The target was a MarR family DNA-binding transcriptional regulator from Bacteroidota.

Target sequence: MKSNEFTIDYHLRSTWLAVQKMFNEQAAQFNSTMVMGFTLLSIDPKSGTPSTSLGPKMGIEPTSLSRTLKNLEERGLIARKPNPEDGRSVLIILTDEGLKMRDVSKQVVLKFNEAINEKITAEEMSIFLKVIQKVNSITSDKKLFNKNKEPQF

Starting binder: MSLEEMAESIYDYGKELLDRNPNLETINLYTLASFAKKLGKSIEESSDDDGLEEKKELLRELIEEFFEELTESQREEFEEVYAN

Predicted structure:
């Protein structure tokens, strides 16, 4: 048994990499990636979304977002327009083809989560969510690495 | 309103939010509400006391998480349309 098999960070990383692999394999059937699909889902289908708003909403690297938007535009899935509320930012708009690919991305995410619902009990999921919330609280605790203070939980 | 009835109401609202604007946030809300509905049905089908209070506490926590994820406008809409 490896020592890191009991750590929360090992399991979070390991499982997230598996989920990424699965989503990327599904997206590859449409010449797409997981990040492209999540980006399309983060764009408002009616009004578009300012490019500066997309980074905080996604769990990806900021430089990866810039590259992703360029790829989406080159494929005709998005367009960039001047933002009427802020002339220094751009508004990201879905094209008709972007809307179709966005719907594909939605269905992939829903299908995965429907499979989760089928295989995982509501009790297990509720406990999992509680554990994750506690982990998130620990990561936000500014006192965690104070050398002269005992942990207070 | 019972926890089971609330689970049904948040499911109906989550489905409505998803139908209006499918995005990662509304997919999350719908998915969470789907688990709450499933747990509510499990509670209704249990006539015994085995773990019933634990299930009810877990359902209460799922419902609380659902409301925490709503915007203020969404909470107001739910109270107006779905909570009565």
């Amino acid at each position: 048994m490896k020592s890191n098999e009991f750590t929360i960070d090992y399991h979070l990383r390991s499982t997230w990499l598996a989920v990424q692999k699965m989503f990327n394999e599904q997206a590859a059937q449409f010449n797409s990636t997981m990040v492209m699909g999540f980006t399309l889902l983060s764009i408002d289908p009616k009004s578009g979304t300012p490019s500066t708003s997309l980074g905080p909403k996604m769990g990806i690297e900021p430089t990866s977002l810039s590259r992703t938007l360029k790829n989406l535009e080159e494929r005709g899935l998005i367009a960039r327009k001047p933002n009427p509320e802020d002339g220094r930012s751009v508004l990201i708009i879905l094209t008709d083809e972007g809307l179709k690919m966005r719907d594909v991305s939605k269905q992939v995410v829903l299908k995965f989560n429907e499979a989760i619902n089928e295989k995982i009990t509501a009790e297990e999921m509720s406990i999992f969510l509680k554990v994750i919330q506690k982990v998130n609280s620990i990561t936000s605790d500014k006192k965690l690495f104070n050398k002269n203070k005992e942990p207070q939980f | 309103m019972s926890l089971e009835e609330m689970a049904e109401s948040i499911y109906d609202y989550g489905k409505e939010l998803l139908d209006r604007n499918p995005n990662l946030e509304t997919i999350n809300l719908y998915t969470l509400a789907s688990f709450a509905k499933k747990l509510g049905k499990s509670i209704e089908e249990s006539s015994d006391d085995d773990g019933l209070e634990e299930k009810k506490e877990l359902l209460r926590e799922l419902i609380e998480e659902f409301f925490e994820e709503l915007t203020e406008s969404q909470r107001e809409e739910f109270e107006e349309v779905y909570a009565n």

Nothing was measured at the bench; all structures and effects on binding are a model's predictions.

## Trial 1: Ile27

Swapping binder Ile27 to Gln decreased predicted affinity sharply relative to the start. From helix 2, isoleucine had rested against target Lys106, Val109 and Leu110, whereas the variant could not be placed reliably. A polar amide probably suited this largely nonpolar patch poorly. The start remained the running best.

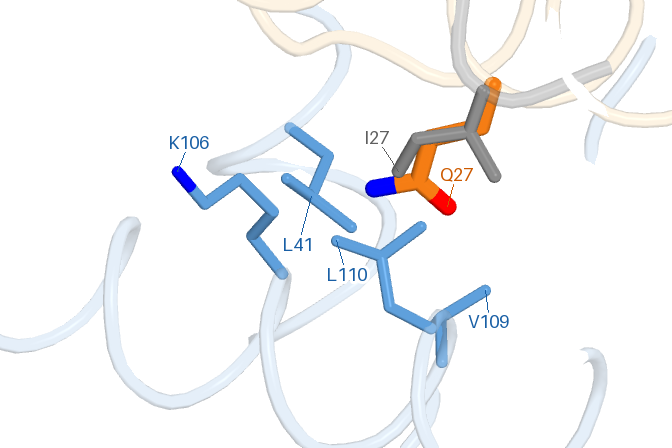
Ile27 to Gln near target Leu41, Lys106, Val109 and Leu110, with the old side chain gray, the new one orange and target residues blue. These views use one predicted model apiece and draw its polar contacts as dashes; the text follows the consensus of the predictions, so the two can differ.

## Trial 2: Leu58 and Glu61

Two swaps in binder helix 3, Leu58 to Thr and Glu61 to Asp, had a positive predicted effect. Leucine had lain against target Glu123 and Ser126; threonine only grazed these and Ala122. Aspartate preserved the salt bridge to target Lys130. Shorter side chains may have fitted this polar surface more easily, though neither swap was isolated. Both were carried forward.

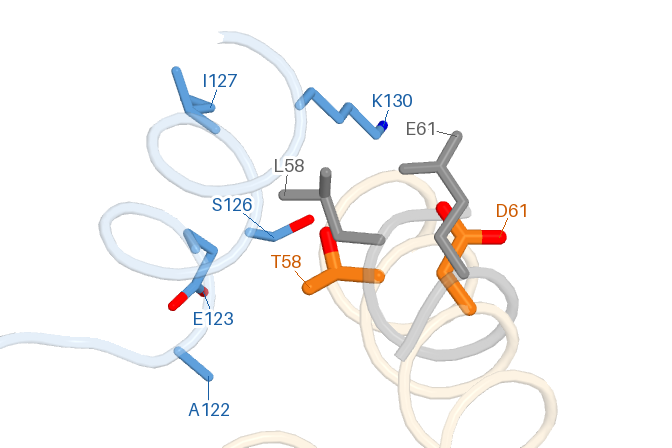
Leu58 to Thr and Glu61 to Asp beside target Ala122, Glu123, Ser126 and Lys130.

## Trial 3: Pro22

Predicted affinity decreased steeply with Pro22 to Gln, in the loop before binder helix 2. Glutamine kept the backbone hydrogen bond to target Arg102 and the contact with target Lys106, even adding a hydrogen bond to that lysine. The contacts therefore did not explain the loss; perhaps proline's rigid ring had held the loop in shape. Proline stayed.

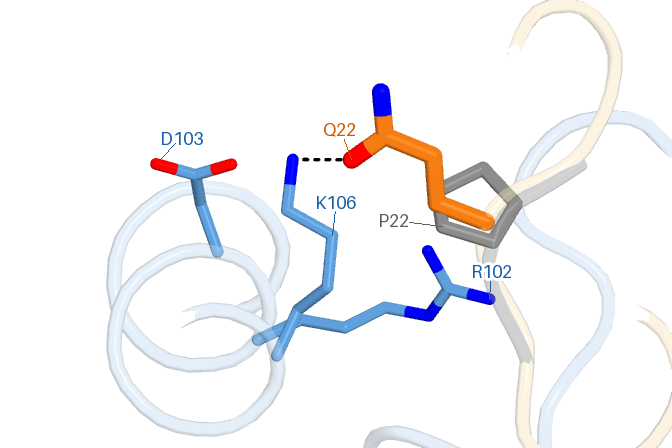
Pro22 to Gln with target Arg102, Asp103 and Lys106.

## Trial 4: Leu39

Leu39 to Glu, in binder helix 2, greatly increased predicted affinity and gave the new running best. Both side chains touched target Ala122, so the local contact offered little explanation. Elsewhere, binder Asn21 gained a hydrogen bond to target Arg102, while binder Phe35 and Thr58 settled against target Ile120 and Ala122, respectively. The binder may have seated better as a whole.

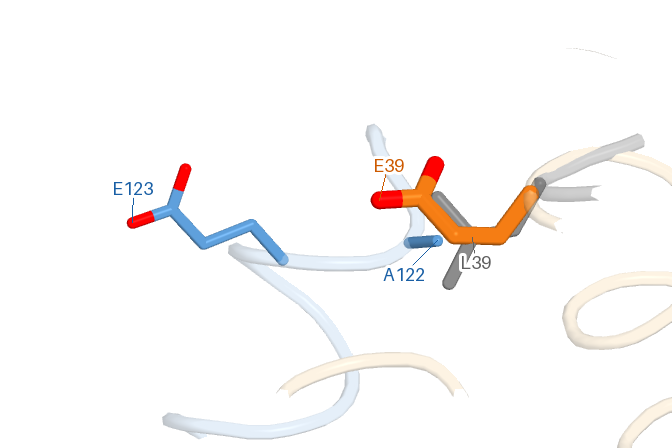
Leu39 to Glu next to target Ala122 and Glu123.

## Trial 5: Leu18, Thr31, Phe35 and Leu62

Together, Leu18 to Phe, Thr31 to Asp, Phe35 to Ser and Leu62 to Ile had a strongly negative predicted effect and were dropped. No dependable binding arrangement emerged. Previously, binder Leu18 had met target Leu110, Thr31 target Asn113, and Leu62 target Ala122 and Ser126. Binder Phe35 had covered target Ile116, Asn117, Ile120, Thr121, Ala122 and Met125. Losing that ring was a plausible cause, but could not be separated from the other swaps.

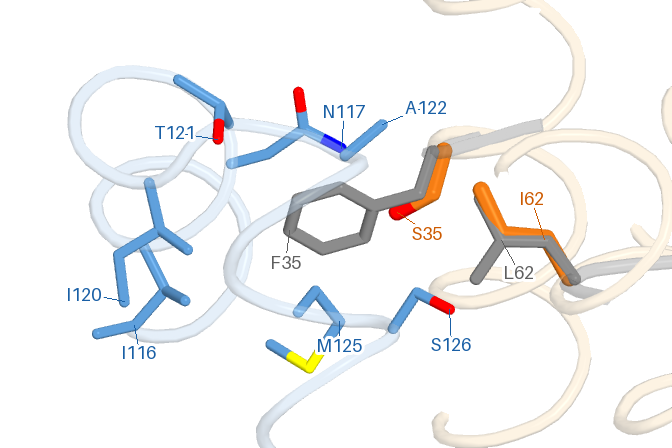
Phe35 to Ser and Leu62 to Ile, overlaid on the earlier design's pose, near target Ile116, Ile120, Ala122, Met125 and Ser126.

## Trial 6: Phe35

On its own, Phe35 to Gly decreased predicted affinity. The ring's broad contact from binder helix 2 shrank to a faint touch on target Asn117, and binder Lys38 lost its hydrogen bond to the backbone of target Ile120. Glycine presumably left the nonpolar patch uncovered and may also have loosened the helix. Phenylalanine was retained.

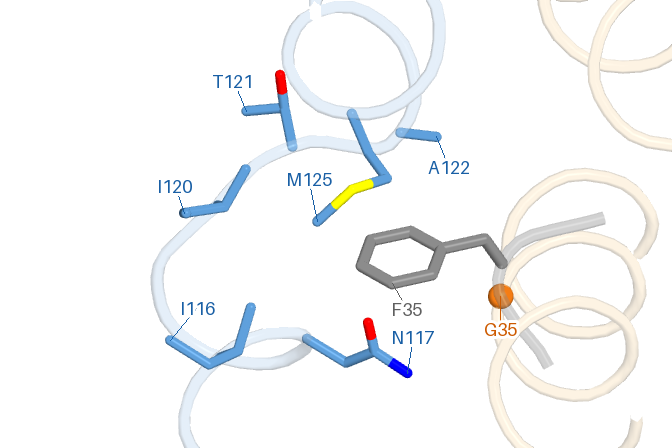
Phe35 to Gly facing target Ile116, Asn117, Ile120 and Met125.

## Trial 7: Pro22 and Thr58

The predicted effect of Pro22 to Ser with Thr58 to Arg was strongly negative, and neither was kept. Serine preserved proline's contacts, while arginine lay against target Glu123 and Ser126 instead of Ala122 and Glu123. Binder Ile27 lost target Lys106, binder Leu62 lost target Ser126, and binder Glu65 lost its hydrogen bond to target Gln133. A looser loop, arginine's bulk or both could have shifted the interface.

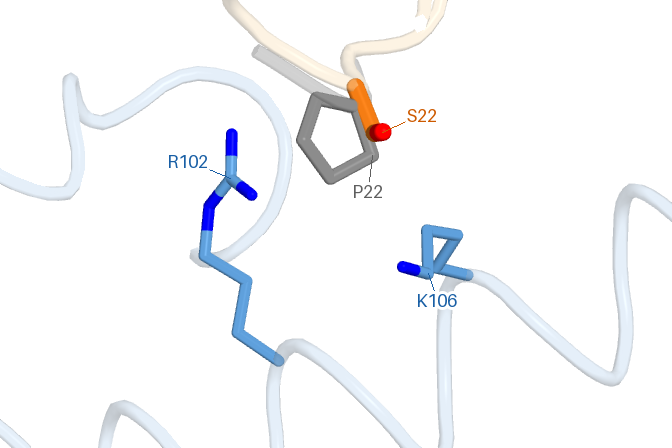
Pro22 to Ser beside target Arg102 and Lys106.

## Trial 8: Pro22, Ile27, Phe35 and Asp61

Combining Pro22 to Glu, Ile27 to Met, Phe35 to Tyr and Asp61 to Leu greatly decreased predicted affinity. Glutamate added a salt bridge to target Lys106, which methionine did not touch. Tyrosine lost target Ile116, Ile120 and Thr121, and leucine traded the salt bridge with target Lys130 for contact with Ser126.

Binder Leu24 gained target Val109, but binder Leu18 and Tyr30 left target Leu110, and binder Asn21 left target Pro45. The scattered losses suggested a poorer overall fit, traceable to no single swap. The running best stood.

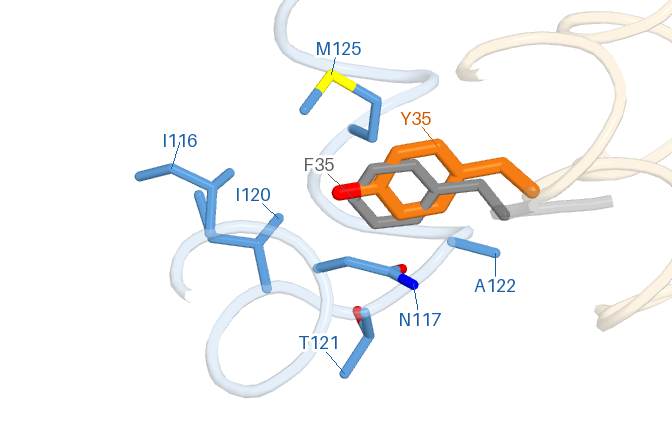
Phe35 to Tyr among target Ile116, Asn117, Ile120, Thr121, Ala122 and Met125.

## Trial 9: Lys38

Lys38 to Trp, in binder helix 2, had a negative predicted effect and was set aside. Lysine had hydrogen-bonded to the backbone of target Asn117 and Ile120; tryptophan found no lasting contact. A flexible chain ending in an amine probably reached those carbonyls as a rigid ring could not.

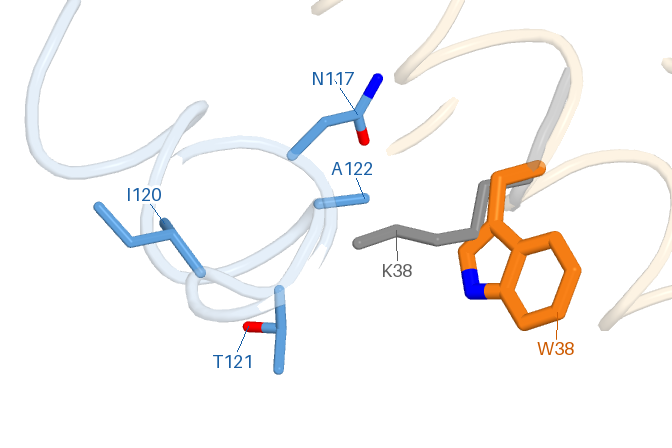
Lys38 to Trp near target Asn117, Ile120, Thr121 and Ala122.

## Trial 10: Ser2, Asp19, Thr31 and Glu65

With Ser2 to Thr, Asp19 to Glu, Thr31 to Ser and Glu65 to Phe, predicted affinity increased. Binder positions 2 and 19 had no persistent target contact before or after, and serine only brushed target Asn113, where threonine had rested. In helix 3, phenylalanine replaced a hydrogen bond to target Gln133 with packing across Leu129, Lys130 and Gln133, while binder Glu68 took up a hydrogen bond to that glutamine.

The added nonpolar contact may have helped, although it was not tested alone. All four swaps entered the running best.

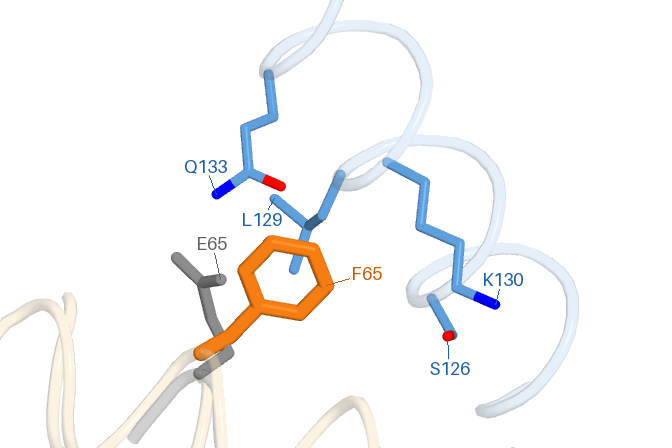
Glu65 to Phe alongside target Ser126, Leu129, Lys130 and Gln133.

## Trial 11: Asp61

Asp61 to Phe left predicted affinity about level, so aspartate stayed. The ring lay across target Ser126, Leu129 and Lys130 but gave up the salt bridge to that lysine. Binder Thr58 also lost target Glu123, and binder Phe65 lost target Lys130. The new packing seemed to offset these losses and no more.

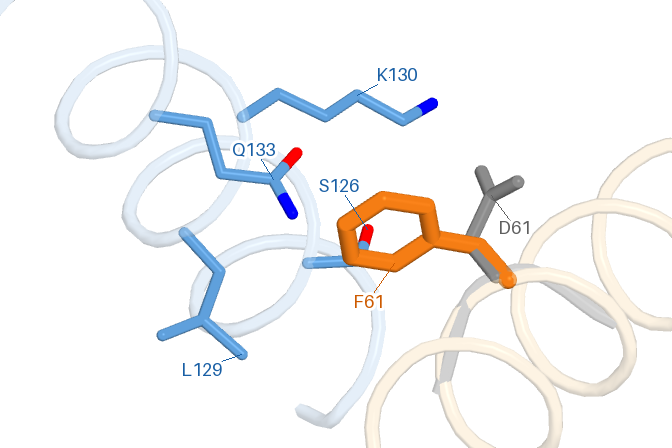
Asp61 to Phe with target Ser126, Leu129, Lys130 and Gln133.

## Trial 12: Leu18 and Asn23

Leu18 to Asp in binder helix 1, paired with Asn23 to His in the following loop, brought a large decrease in predicted affinity. Aspartate formed a salt bridge with target Lys106 in place of leucine's contact with Leu110, which binder Ile27 also lost. Histidine leaned on target Ser42, whereas asparagine had skimmed target Leu41 and Arg102. Uncovering target Leu110 may have outweighed the new charge pair, though histidine's share was unknown. Both swaps were discarded.

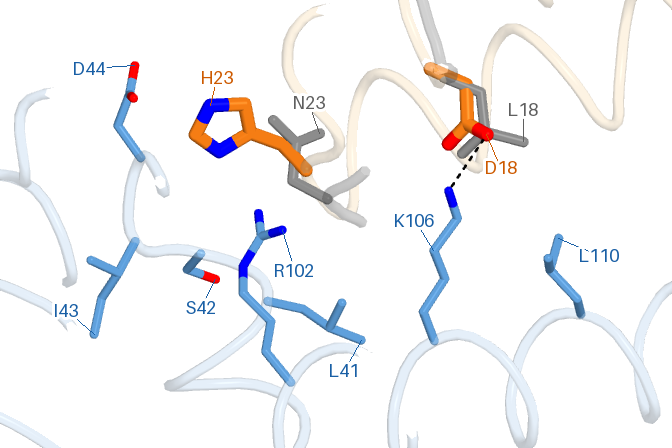
Asn23 to His and Leu18 to Asp near target Leu41, Ser42, Arg102, Lys106 and Leu110.

## Trial 13: Glu39 and Asp61

The predicted effect of Glu39 to Gln with Asp61 to Asn was roughly neutral, leaving the running best unchanged. Glutamine still touched target Ala122, and asparagine stayed against target Lys130 without the salt bridge. Neither negative charge appeared essential, unless opposing effects had cancelled.

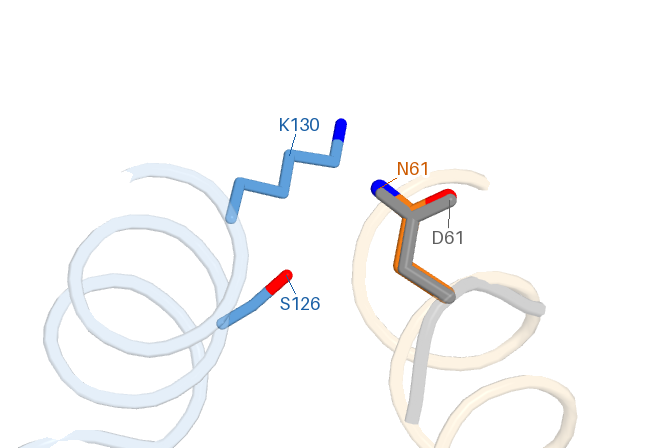
Asp61 to Asn beside target Ser126 and Lys130.

## Trial 14: Leu62

Shortening binder Leu62 to Val made little difference to predicted affinity, and leucine was kept. Contact with target Ala122 and Ser126 became marginal, while binder Phe65 picked up that serine. This helix 3 position seemed to tolerate a smaller nonpolar residue, perhaps helped by the neighboring ring.

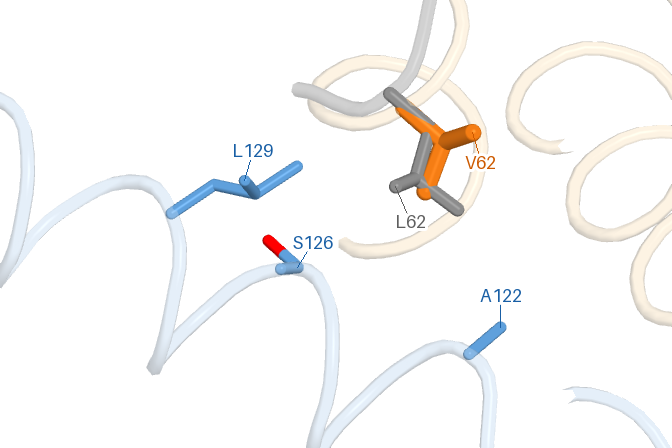
Leu62 to Val facing target Ala122, Ser126 and Leu129.

## Trial 15: Thr58 and Phe65

Thr58 to Arg and Phe65 to Ala together decreased predicted affinity sharply and were not adopted. Arginine again exchanged target Ala122 for Ser126, and alanine lost the ring's hold on target Leu129, Lys130 and Gln133. Binder Asn21, Leu62 and Glu68 also parted from target Pro45, Ala122 and Gln133, respectively. Removing the ring was probably costly, but arginine had also featured in the large loss of trial 7, so either could have contributed.

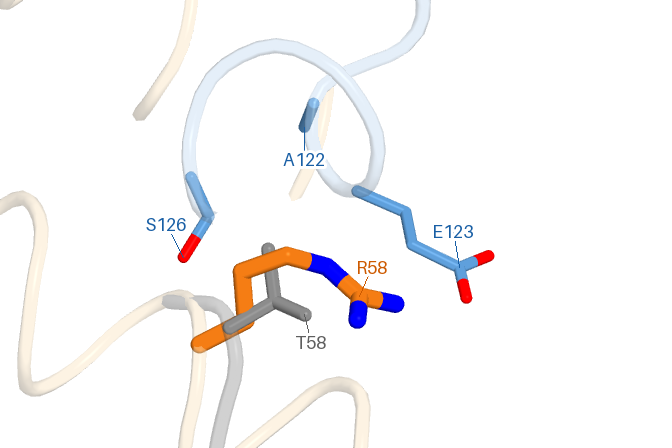
Thr58 to Arg next to target Ala122, Glu123 and Ser126.

## Trial 16: Glu25 and Ser31

Predicted affinity held about steady after Glu25 to Asp and Ser31 to Met, both in binder helix 2. Aspartate gave up a glancing contact with target Lys57, methionine sat more fully against target Asn113, and binder Lys38 added a hydrogen bond to target Asn117. The extra contact brought no evident net benefit, and the running best remained.

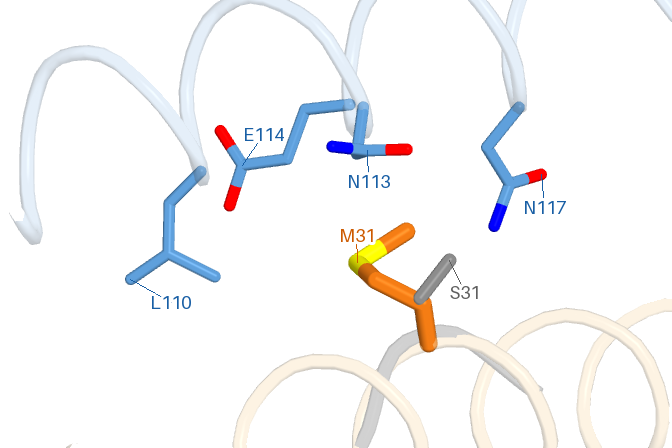
Ser31 to Met near target Leu110, Asn113, Glu114 and Asn117.

## Trial 17: Leu62

For Leu62 to Lys, the predicted effect was large and negative. Lysine kept leucine's partners, reached target Met125 and hydrogen-bonded to the backbone of target Ala122, while binder Asp61 gained a hydrogen bond to target Ser126. However, binder Leu24 lost target Leu41, and binder Phe35 lost target Ile120. Since valine had been tolerated, the likely problem was burying a longer, charged side chain. Leucine stayed.

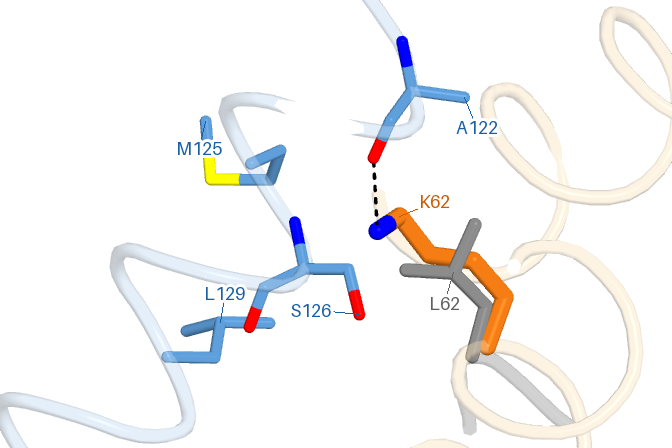
Leu62 to Lys among target Ala122, Met125, Ser126 and Leu129.

## Trial 18: Leu32, Phe35, Lys38 and Leu62

Leu32 to Thr, Phe35 to Asn, Lys38 to Arg and Leu62 to Met jointly caused a steep decrease in predicted affinity, and none was kept. Threonine lost a light touch on target Leu129, and asparagine replaced the ring's broad packing with a hydrogen bond to target Asn117. Arginine held target Asn117 but not the Ile120 backbone, and methionine kept target Ser126 but not Ala122.

Binder Ser31 and Asp61 gained hydrogen bonds to target Asn117 and Ser126, respectively, and binder Phe65 reached that serine, but binder Leu24 left target Leu41. The new polar contacts apparently could not replace the lost nonpolar ones.

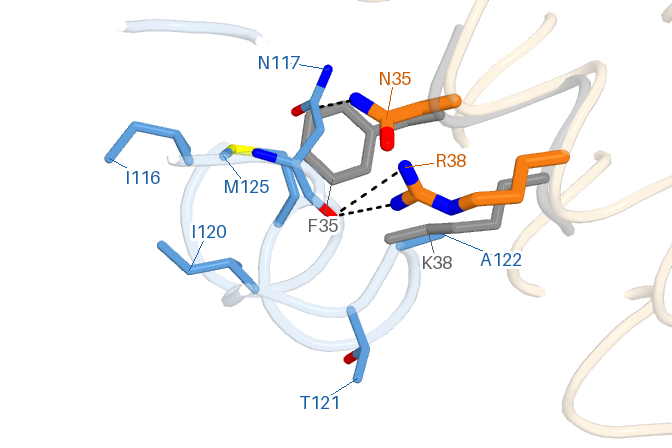
Phe35 to Asn and Lys38 to Arg with target Ile116, Asn117, Ile120 and Met125.

## The overall best and what the target favors

The trial 10 design was the overall best, with predicted affinity far above the start. It carried Ser2 to Thr, Asp19 to Glu, Thr31 to Ser, Leu39 to Glu, Leu58 to Thr, Glu61 to Asp and Glu65 to Phe.

Final binder: MTLEEMAESIYDYGKELLERNPNLETINLYSLASFAKKEGKSIEESSDDDGLEEKKETLRDLIEFFFEELTESQREEFEEVYAN

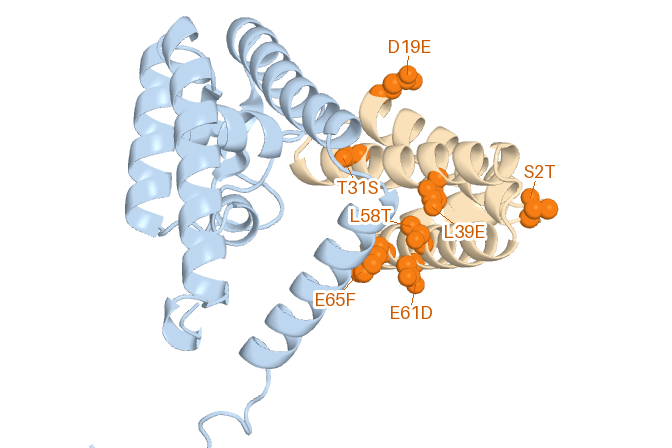
The whole final complex, with the target pale blue, the binder pale orange and side chains that differ from the start as orange spheres.

The predictions favor nonpolar cover for the target's nonpolar patches. Binder Ile27, joined by Leu18 and Tyr30, covers the area around target Leu110, and binder Phe35 spans the patch from target Ile116 to Met125. Helix 3 suits leucine or valine at position 62 and probably phenylalanine at 65, against target Leu129. Binder Leu24 meets target Phe38 and Leu41 but was never varied.

Around these, the predictions favor proline at binder position 22, lysine at 38 to reach the target backbone, and glutamate, or possibly glutamine, over leucine at 39. Threonine at 58 appears suitable, though it was never tested alone. Positions 31 and 61 seem permissive, and the salt bridge to target Lys130 dispensable.

The predictions argue against a polar residue at binder position 27, lysine at 62, tryptophan at 38 and removing the ring at 22 or 35. Aspartate at 18 and arginine at 58 are suspect only from combined swaps. More broadly, they disfavor adding hydrogen bonds or salt bridges at the expense of nonpolar packing.